Nanobody variants against a phosphoglycolate phosphatase

The target is phosphoglycolate phosphatase from Burkholderiaceae.

Target sequence: MPSPLPTPPREGRALISDCDGVLVDSEAIAERIVIDRLEALWQIEGVHDAIRPLLGMRTAVVLTEAAAALGRVISEEQIHSIREEIRARAGEAPQIPGAVEALQALPLLLACASNSDLDYVERVVARLGLDACFGGRLFTGDRVAQPKPAPDVYLAASRELRVPPAGCAVIEDSVTGARAALAAGMTVLGFTGSAHHPGERRAALREIGVHVTFERMSELPGLVERWLGDEFGVASEAGERAGSAA

Starting nanobody, numbered sequentially along the chain: DVQLVESGGGLVQPGGSLRLSCAASGFIFSVDIMGWFRQAPGKEREFIGAIGGSGAYAFYAVSVKGRFTISRDNSKNTLYLQMNSLRPEDTAVYYCAAFPQTAQDPKILYKYWGQGTLVTVSS

Computed backbone of the complex, before any changes:
């Protein structure tokens, strides 16, 4: 009589992907909108060069600092209008090179976690052809109590997937998102390829305890394989040390 | 419903090669993760490797890395295991398994299993 079917190895593992900055370059479209709107508002050219040092900051900060740097004025109403245009045109964001290919190639459970609304994330995932890969496992800011950097969205994912945080790895591009994943007790793979200043982003991510950083999505399958082989160590279990793990 | 059928097992001498096939039906093959497992008599099931839906990347157990290659042909709904440099310890019943990405029960990742095909490595 044949034995019962074997228990599958590597149970209790999942990879959770951020959306903005990991799947799509949402900053690229936001920057274009900011530049176009300020050039139109102030009837000038060269806004891109003037705001280059500010890129990567929150939109409201970019707008107010650009106004100060150029001796111009921008109202709260104008800031709101620009932020609404960015929100409305978010679907124009180009895909991050290699992200779709890497995720479609990975042989493990996948989910997506984002501060954005479910409707937005669903549209991004559908546009990129990632529906089947995520299988509806989308965890979003409008459905949790606190957005990143609070761990809520990642803890919601862990609960729904029934994968403990120690079995989850996260692809994050931002310090805010990486803090959320670390607070949830998860392993973080820090993606720097969408950053304006990858070296600075790498340093910032490593300073808060991110386990590894990478610039190209083609590296992701190898990093996941290393993580599945426990090459990064146990990231967040309280009290666990080499000497106590006999 | 869903069916996985392995074929290609048999007797082979040490150092030889063998190619296993797994024919799949009853589900959307091209999005599911597929895996190979084996079980020698009296031993626990051993994970051999898994391949993602696109077929572009596979992970392997250390015991077979460099000797075994997993591939898939999504147009034929078929999974393959190419085994080279076979050793007597590779003797086992080999199973293919499917992990449907749409299934969300974390206790049953590889939901569908074939009945297995025997590989014997012996002189």
């Amino acid at each position: 009589m044949p034995s019962p079917l074997p228990t599958p190895p590597r149970e209790g593992r999942a990879l959770i992907s951020d959306c903005d900055g990991v799947l799509v370059d949402s900053e690229a479209i936001a920057e274009r909108i900011v530049i176009d709107r300020l050039e139109a508002l102030w009837q000038i050219e060269g806004v891109h060069d003037a705001i280059r040092p500010l890129l990567g900051m929150r939109t409201a900060v970019v707008l107010t600092e650009a106004a100060a740097a150029l001796g111009r004025v921008i109202s709260e109403e104008q800031i709101h209008s620009i932020r609404e245009e960015i929100r409305a045109r978010a679907g124009e964001a180009p895909q991050i090179p290699g992200a779709v290919e890497a995720l479609q190639a990975l042989p493990l459970l996948l989910a997506c976690a984002s501060n954005s609304d479910l409707d937005y994330v669903e549209r991004v995932v559908a546009r990129l052809g990632l529906d089947a890969c995520f299988g509806g496992r989308l965890f979003t800011g409008d459905r949790v109590a606190q957005p990143k950097p609070a761990p809520d969205v990642y803890l919601a994912a862990s609960r729904e997937l029934r994968v403990p945080p120690a079995g989850c790895a996260v692809i994050e591009d931002s310090v805010t998102g990486a803090r959320a994943a670390l607070a949830a007790g998860m392993t973080v793979l820090g993606f720097t390829g969408s950053a304006h200043h990858p070296g600075e982003r790498r340093a910032a991510l490593r300073e808060i305890g991110v386990h590894v950083t990478f610039e190209r999505m083609s590296e992701l399958p190898g990093l996941v394989e290393r993580w599945l082989g426990d090459e990064f160590g146990v990231a967040s279990e309280a009290g666990e040390r080499a000497g106590s793990a006999a | 419903d869903v069916q996985l059928v392995e074929s290609g097992g048999g007797l082979v001498q040490p150092g030889g090669s063998l190619r296993l096939s797994c024919a799949a039906s009853g589900f959307i093959f091209s999005v599911d993760i597929m895996g190979w497992f084996r079980q020698a008599p009296g031993k626990e099931r051993e994970f051999i490797g898994a391949i993602g839906g696109s077929g572009a990347y596979a992970f392997y157990a250390v015991s077979v890395k460099g000797r075994f290659t997993i591939s898939r042909d999504n147009s034929k709904n078929t999974l393959y295991l190419q085994m080279n440099s076979l050793r007597p310890e590779d003797t086992a019943v080999y199973y293919c398994a499917a992990f449907p990405q749409t299934a969300q029960d974390p206790k049953i990742l590889y939901k569908y299993w074939g009945q297995g095909t025997l590989v014997t490595v012996s002189s």

Every structure and every shift in binding described here comes from computation, not measurement.

1. In the binder's CDR2, I51 grazes target P107, while Y57 rests against target A105 and P221 and hydrogen-bonds to E225. What does I51->N + Y57->L do? Prediction: Computed binding goes down sharply, with no reliable bound arrangement. Leucine cannot supply tyrosine's hydrogen bond, and asparagine may unsettle the base of the loop, but their effects cannot be separated.

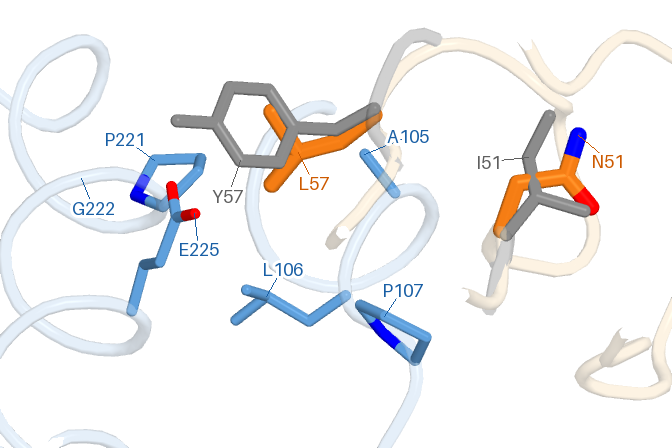
I51->N + Y57->L is overlaid on the earlier pose near target A105, P107, P221 and E225, with old side chains gray, new ones orange and target residues blue. Each close-up shows one of several predicted models, with close polar atoms joined by dashes; the discussion ignores those that don't recur across predictions.

2. Also in CDR2, G53 lightly touches target Q104, and S54 lies against Q104 with a hydrogen bond between their backbones. How does G53->P + S54->D fare? Prediction: The variant is predicted to bind much more weakly, and its placement is uncertain. Proline's rigidity, aspartate's charge or both may disturb the backbone pairing.

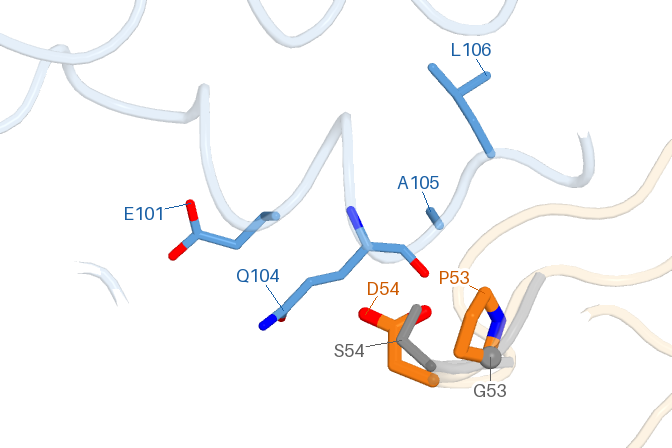
G53->P + S54->D is overlaid on the earlier pose near target E101 and Q104.

3. CDR1 residue I33 sits against target loop residues P107 and L108, and binder S54 pairs with target Q104. What follows from I33->P + S54->A? Prediction: Predicted affinity falls steeply, leaving no dependable model of the complex. Proline could distort a hydrophobic contact, though losing the serine hydroxyl may also matter.

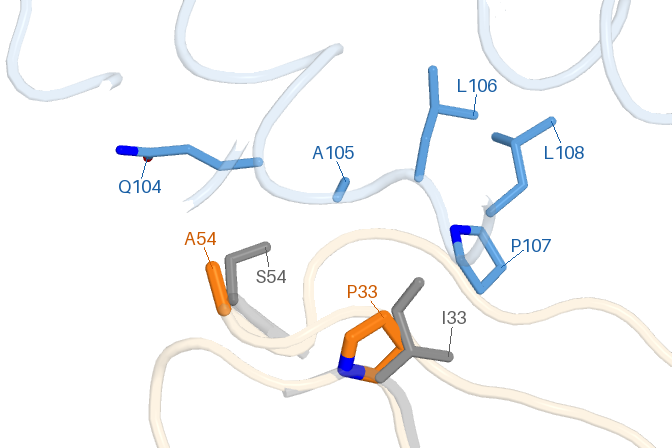
I33->P + S54->A is overlaid on the earlier pose near target Q104, P107 and L108.

4. G52 in CDR2 skims the target from Q104 through P107. What is the effect of G52->R? Prediction: The predicted effect is strongly negative, and no convincing pose emerges. The backbone probably runs too close to the target to accommodate a long, charged side chain.

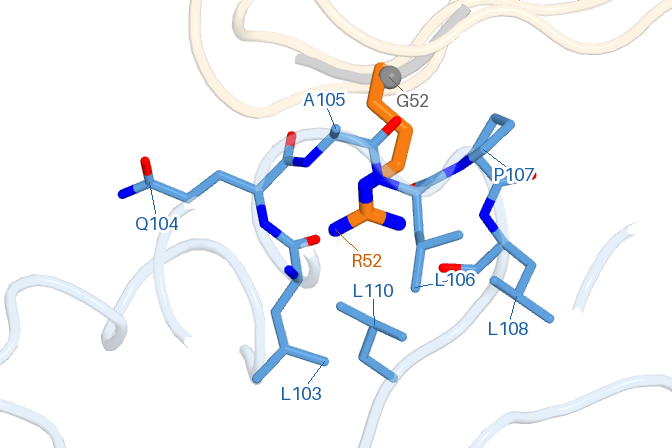
G52->R is overlaid on the earlier pose beside target L103 through L108.

5. Q101 in CDR3 makes a backbone hydrogen bond to target R137. How does Q101->Y compare? Prediction: Predicted affinity decreases greatly, and the new contacts cannot be assigned with confidence. An aromatic ring may fit poorly where flexible, polar glutamine approaches the target loop. The starting nanobody is still the best design so far.

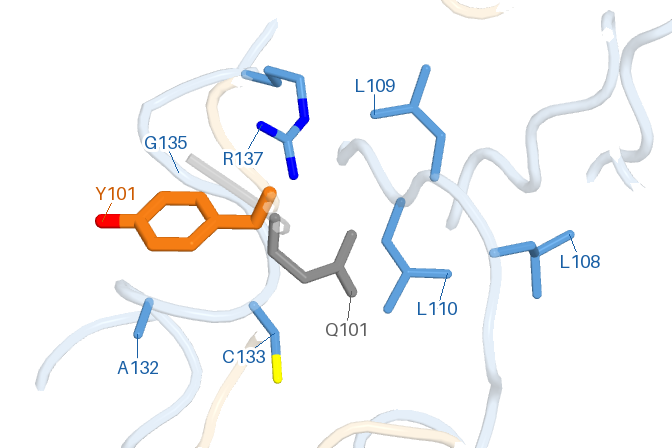
Q101->Y is shown with target L109, A132, G135 and R137.

6. Binder G53 has no side chain and only brushes target Q104. What happens with G53->L? Prediction: Predicted affinity rises, making this the best design so far. L53 forms a backbone-to-backbone hydrogen bond with Q104 and meets target A132, while binder Y57 gains packing against target E225. Leucine likely fills a nonpolar space that glycine leaves empty.

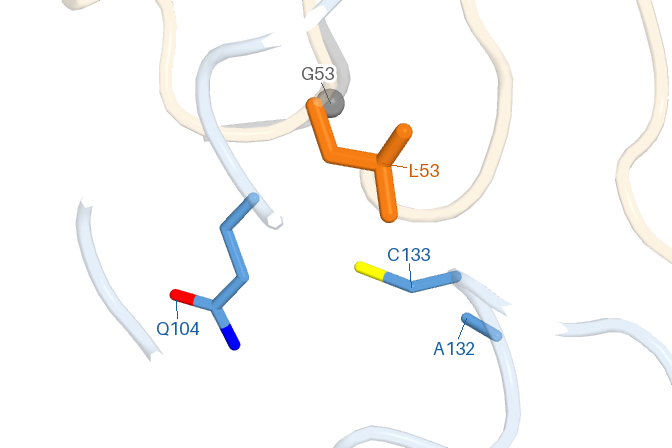
G53->L is shown with target Q104, A132 and C133.

7. F59 in CDR2 contacts target L106, P107, V224, E225 and L228. What does F59->L do? Prediction: This variant is predicted to bind more tightly, and the substitution is kept alongside L53. The binder shifts, L59 touches only P107 and E225, and binder Y57 loses its packing against E225. The reduced contacts do not explain the gain, though a smaller side chain may let the binder seat better.

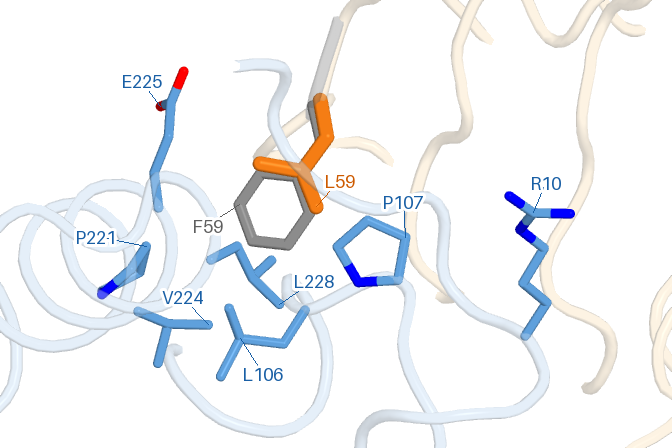
F59->L is shown with target P107, V224, E225 and L228.

8. In the best design so far, CDR3 residue Y110 has no consistent target contact. What is the effect of Y110->N? Prediction: Computed binding goes down, and the variant is set aside. N110 makes no lasting contact either, but the pose moves. Binder F37 reaches target P6, binder F99 trades target L109 for P8, and binder Q101 leaves target A132. The effect seems indirect, perhaps through the shape of CDR3.

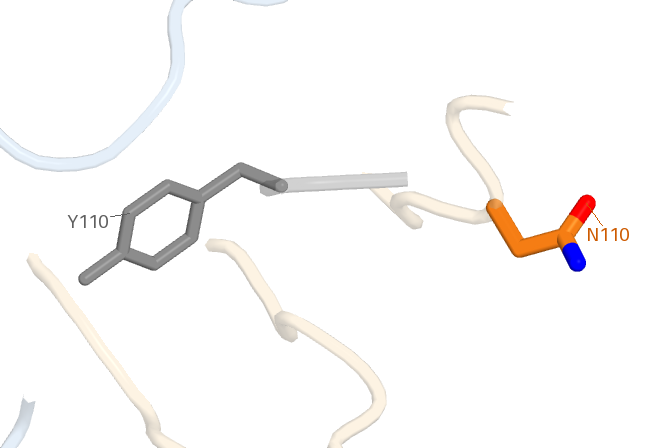
Y110->N is shown with the earlier binder overlaid on the new pose.

9. A50 in CDR2 lies against target P107, and F99 in CDR3 against target L109. How does A50->W + F99->W fare? Prediction: Predicted affinity falls a long way, and the binder cannot be placed reliably. Either tryptophan could crowd the interface, so neither can be singled out.

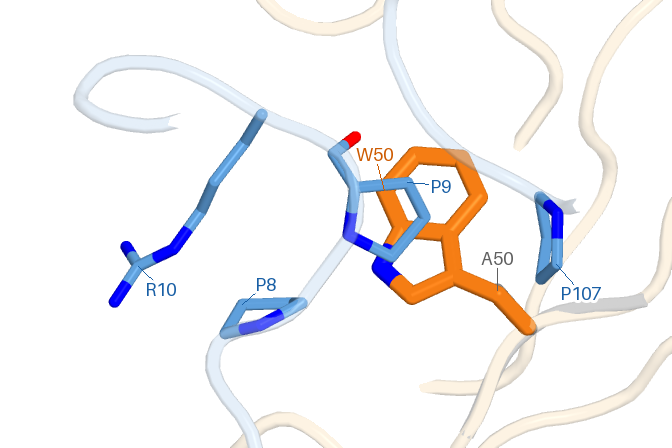
A50->W is overlaid on the earlier pose near target P8, P9, R10 and P107.

10. Binder L53 now touches target A132 and C133 and pairs with the backbone of Q104. What follows from L53->G? Prediction: The predicted effect is negative, so leucine stays. G53 merely grazes Q104, and binder Q101 also loses target A132. This reversal supports the idea that leucine's packing helps hold the backbone in place.

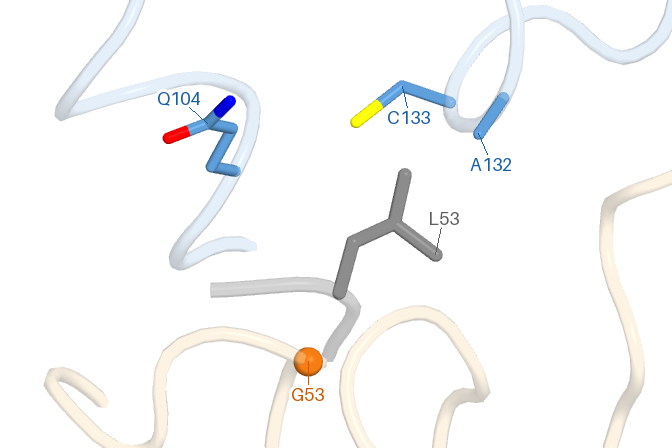
L53->G is shown with target Q104, A132 and C133.

11. With binder L53 engaging target Q104, A132 and C133, and binder F99 on target L109, what does L53->I + F99->L do? Prediction: Predicted affinity decreases, and neither substitution is kept. In a shifted pose, I53 retains the backbone hydrogen bond but leans on Q104 instead of A132 and C133, while L99 has no stable partner. Isoleucine's branching near the backbone, the lost aromatic ring or both could be responsible.

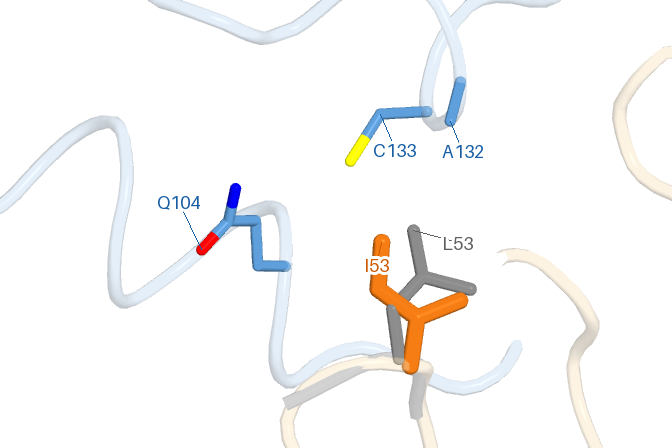
L53->I is shown with target Q104, A132 and C133.

12. Binder L53 again starts beside target Q104, A132 and C133. How does L53->W compare? Prediction: The variant is predicted to bind far more weakly, without a trustworthy pose. The space that suits leucine is probably too small for tryptophan's rigid double ring. L53 remains.

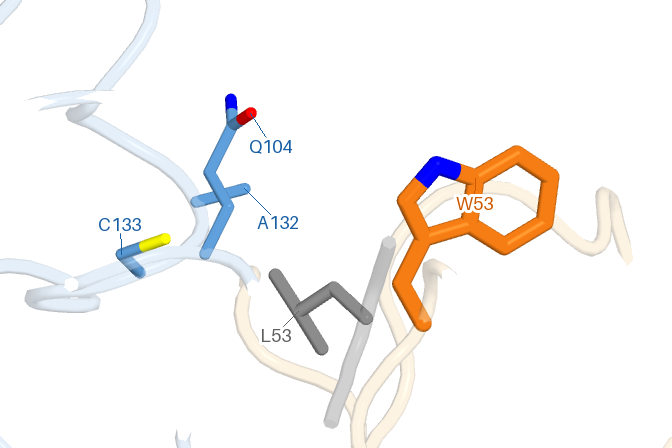
L53->W is shown with target Q104, A132 and C133.

13. K107 in CDR3 rests against target R162, bringing positive charges close together. What happens with K107->W? Prediction: Computed binding goes down, so lysine is retained. W107 still touches R162, but the pose changes and binder P106 loses its contact with that arginine. Any relief from repulsion appears to be outweighed by the cost of fitting the ring.

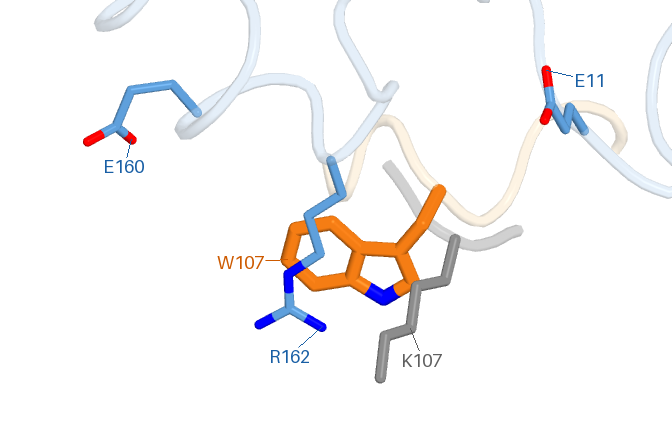
K107->W is shown with target E11, E160 and R162.

14. Binder I33 contacts target P107 and L108, while P106 in CDR3 contacts target R162. What is the effect of I33->M + P106->K? Prediction: Predicted affinity decreases sharply, no credible pose is found, and the variant is dropped. Methionine may fit the target loop less snugly, or lysine may loosen CDR3 and repel R162.

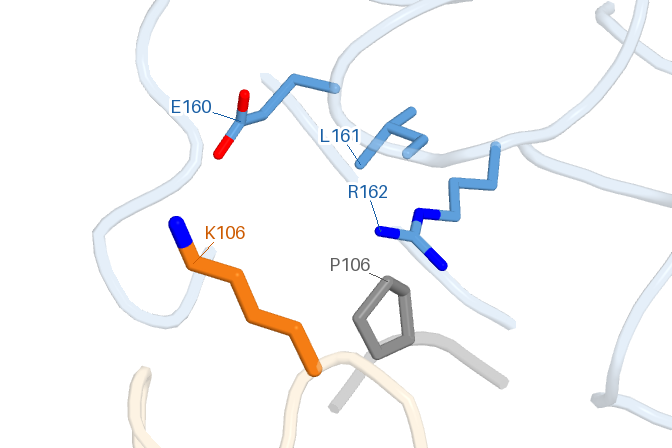
P106->K is overlaid on the earlier pose near target E160, L161 and R162.

15. Neither D32 in CDR1 nor Y110 in CDR3 touches the target consistently. How does D32->A + Y110->N fare? Prediction: Predicted affinity increases, and both substitutions are kept. Neither new residue makes a stable contact, yet the binder repositions. Its F99 moves from target L109 to P8, its T102 replaces Q101 against target A132, and its P106 leaves target R162. Because Y110->N alone is unfavorable in variant 8, D32->A makes the difference, at least when N110 is present. Removing the charge may let the loops settle differently, but direct contacts do not establish why.

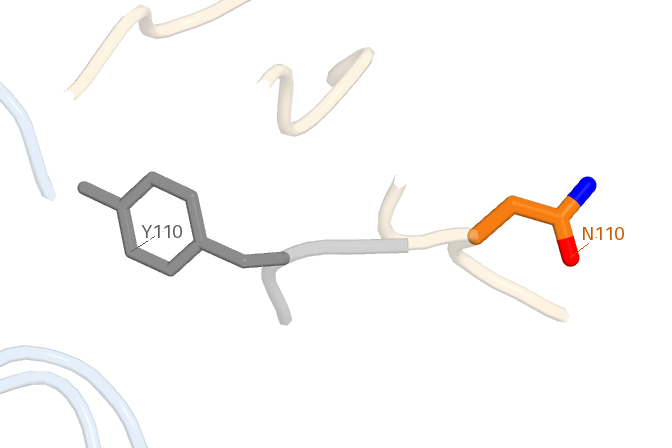
Y110->N is shown with the preceding binder overlaid on this variant's pose.

Variant 15 is the best design overall, carrying D32->A + G53->L + F59->L + Y110->N. It is predicted to bind much more tightly than the starting nanobody, and its interface is modelled with confidence.

Final sequence: DVQLVESGGGLVQPGGSLRLSCAASGFIFSVAIMGWFRQAPGKEREFIGAIGLSGAYALYAVSVKGRFTISRDNSKNTLYLQMNSLRPEDTAVYYCAAFPQTAQDPKILNKYWGQGTLVTVSS

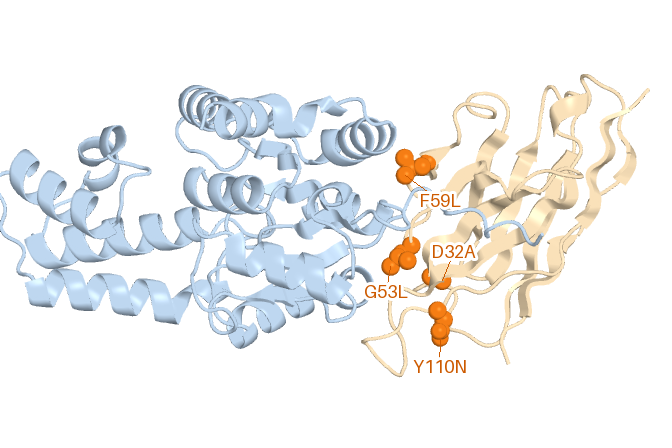
The final complex is shown with the target pale blue, the binder pale orange and side chains that differ from the start as orange spheres.

For this target, the predictions favor compact nonpolar side chains around its P107, supplied by binder I33, A50 and L59, and backbone hydrogen bonds to its Q104 from binder L53 and S54. Leucine at 53 also reaches target A132 and C133, and does better than glycine or tryptophan. Target E225 is met by a hydrogen bond from binder Y57 and a salt bridge from framework K65, while target R137 pairs with the binder's polar Q101. The binder's aromatic F47 and F99 cover target P9 and P8, and its small V31 and T102 sit against target A132, although several of these positions are never varied alone.

The predictions argue against arginine at binder position 52 and bulky aromatic rings at 53, 101 and 107. Paired substitutions also suggest caution with proline at 33 or 53 and tryptophan at 50 or 99. Away from the contact surface, binder N110 is favored only in the company of alanine at 32, so such positions are best judged together.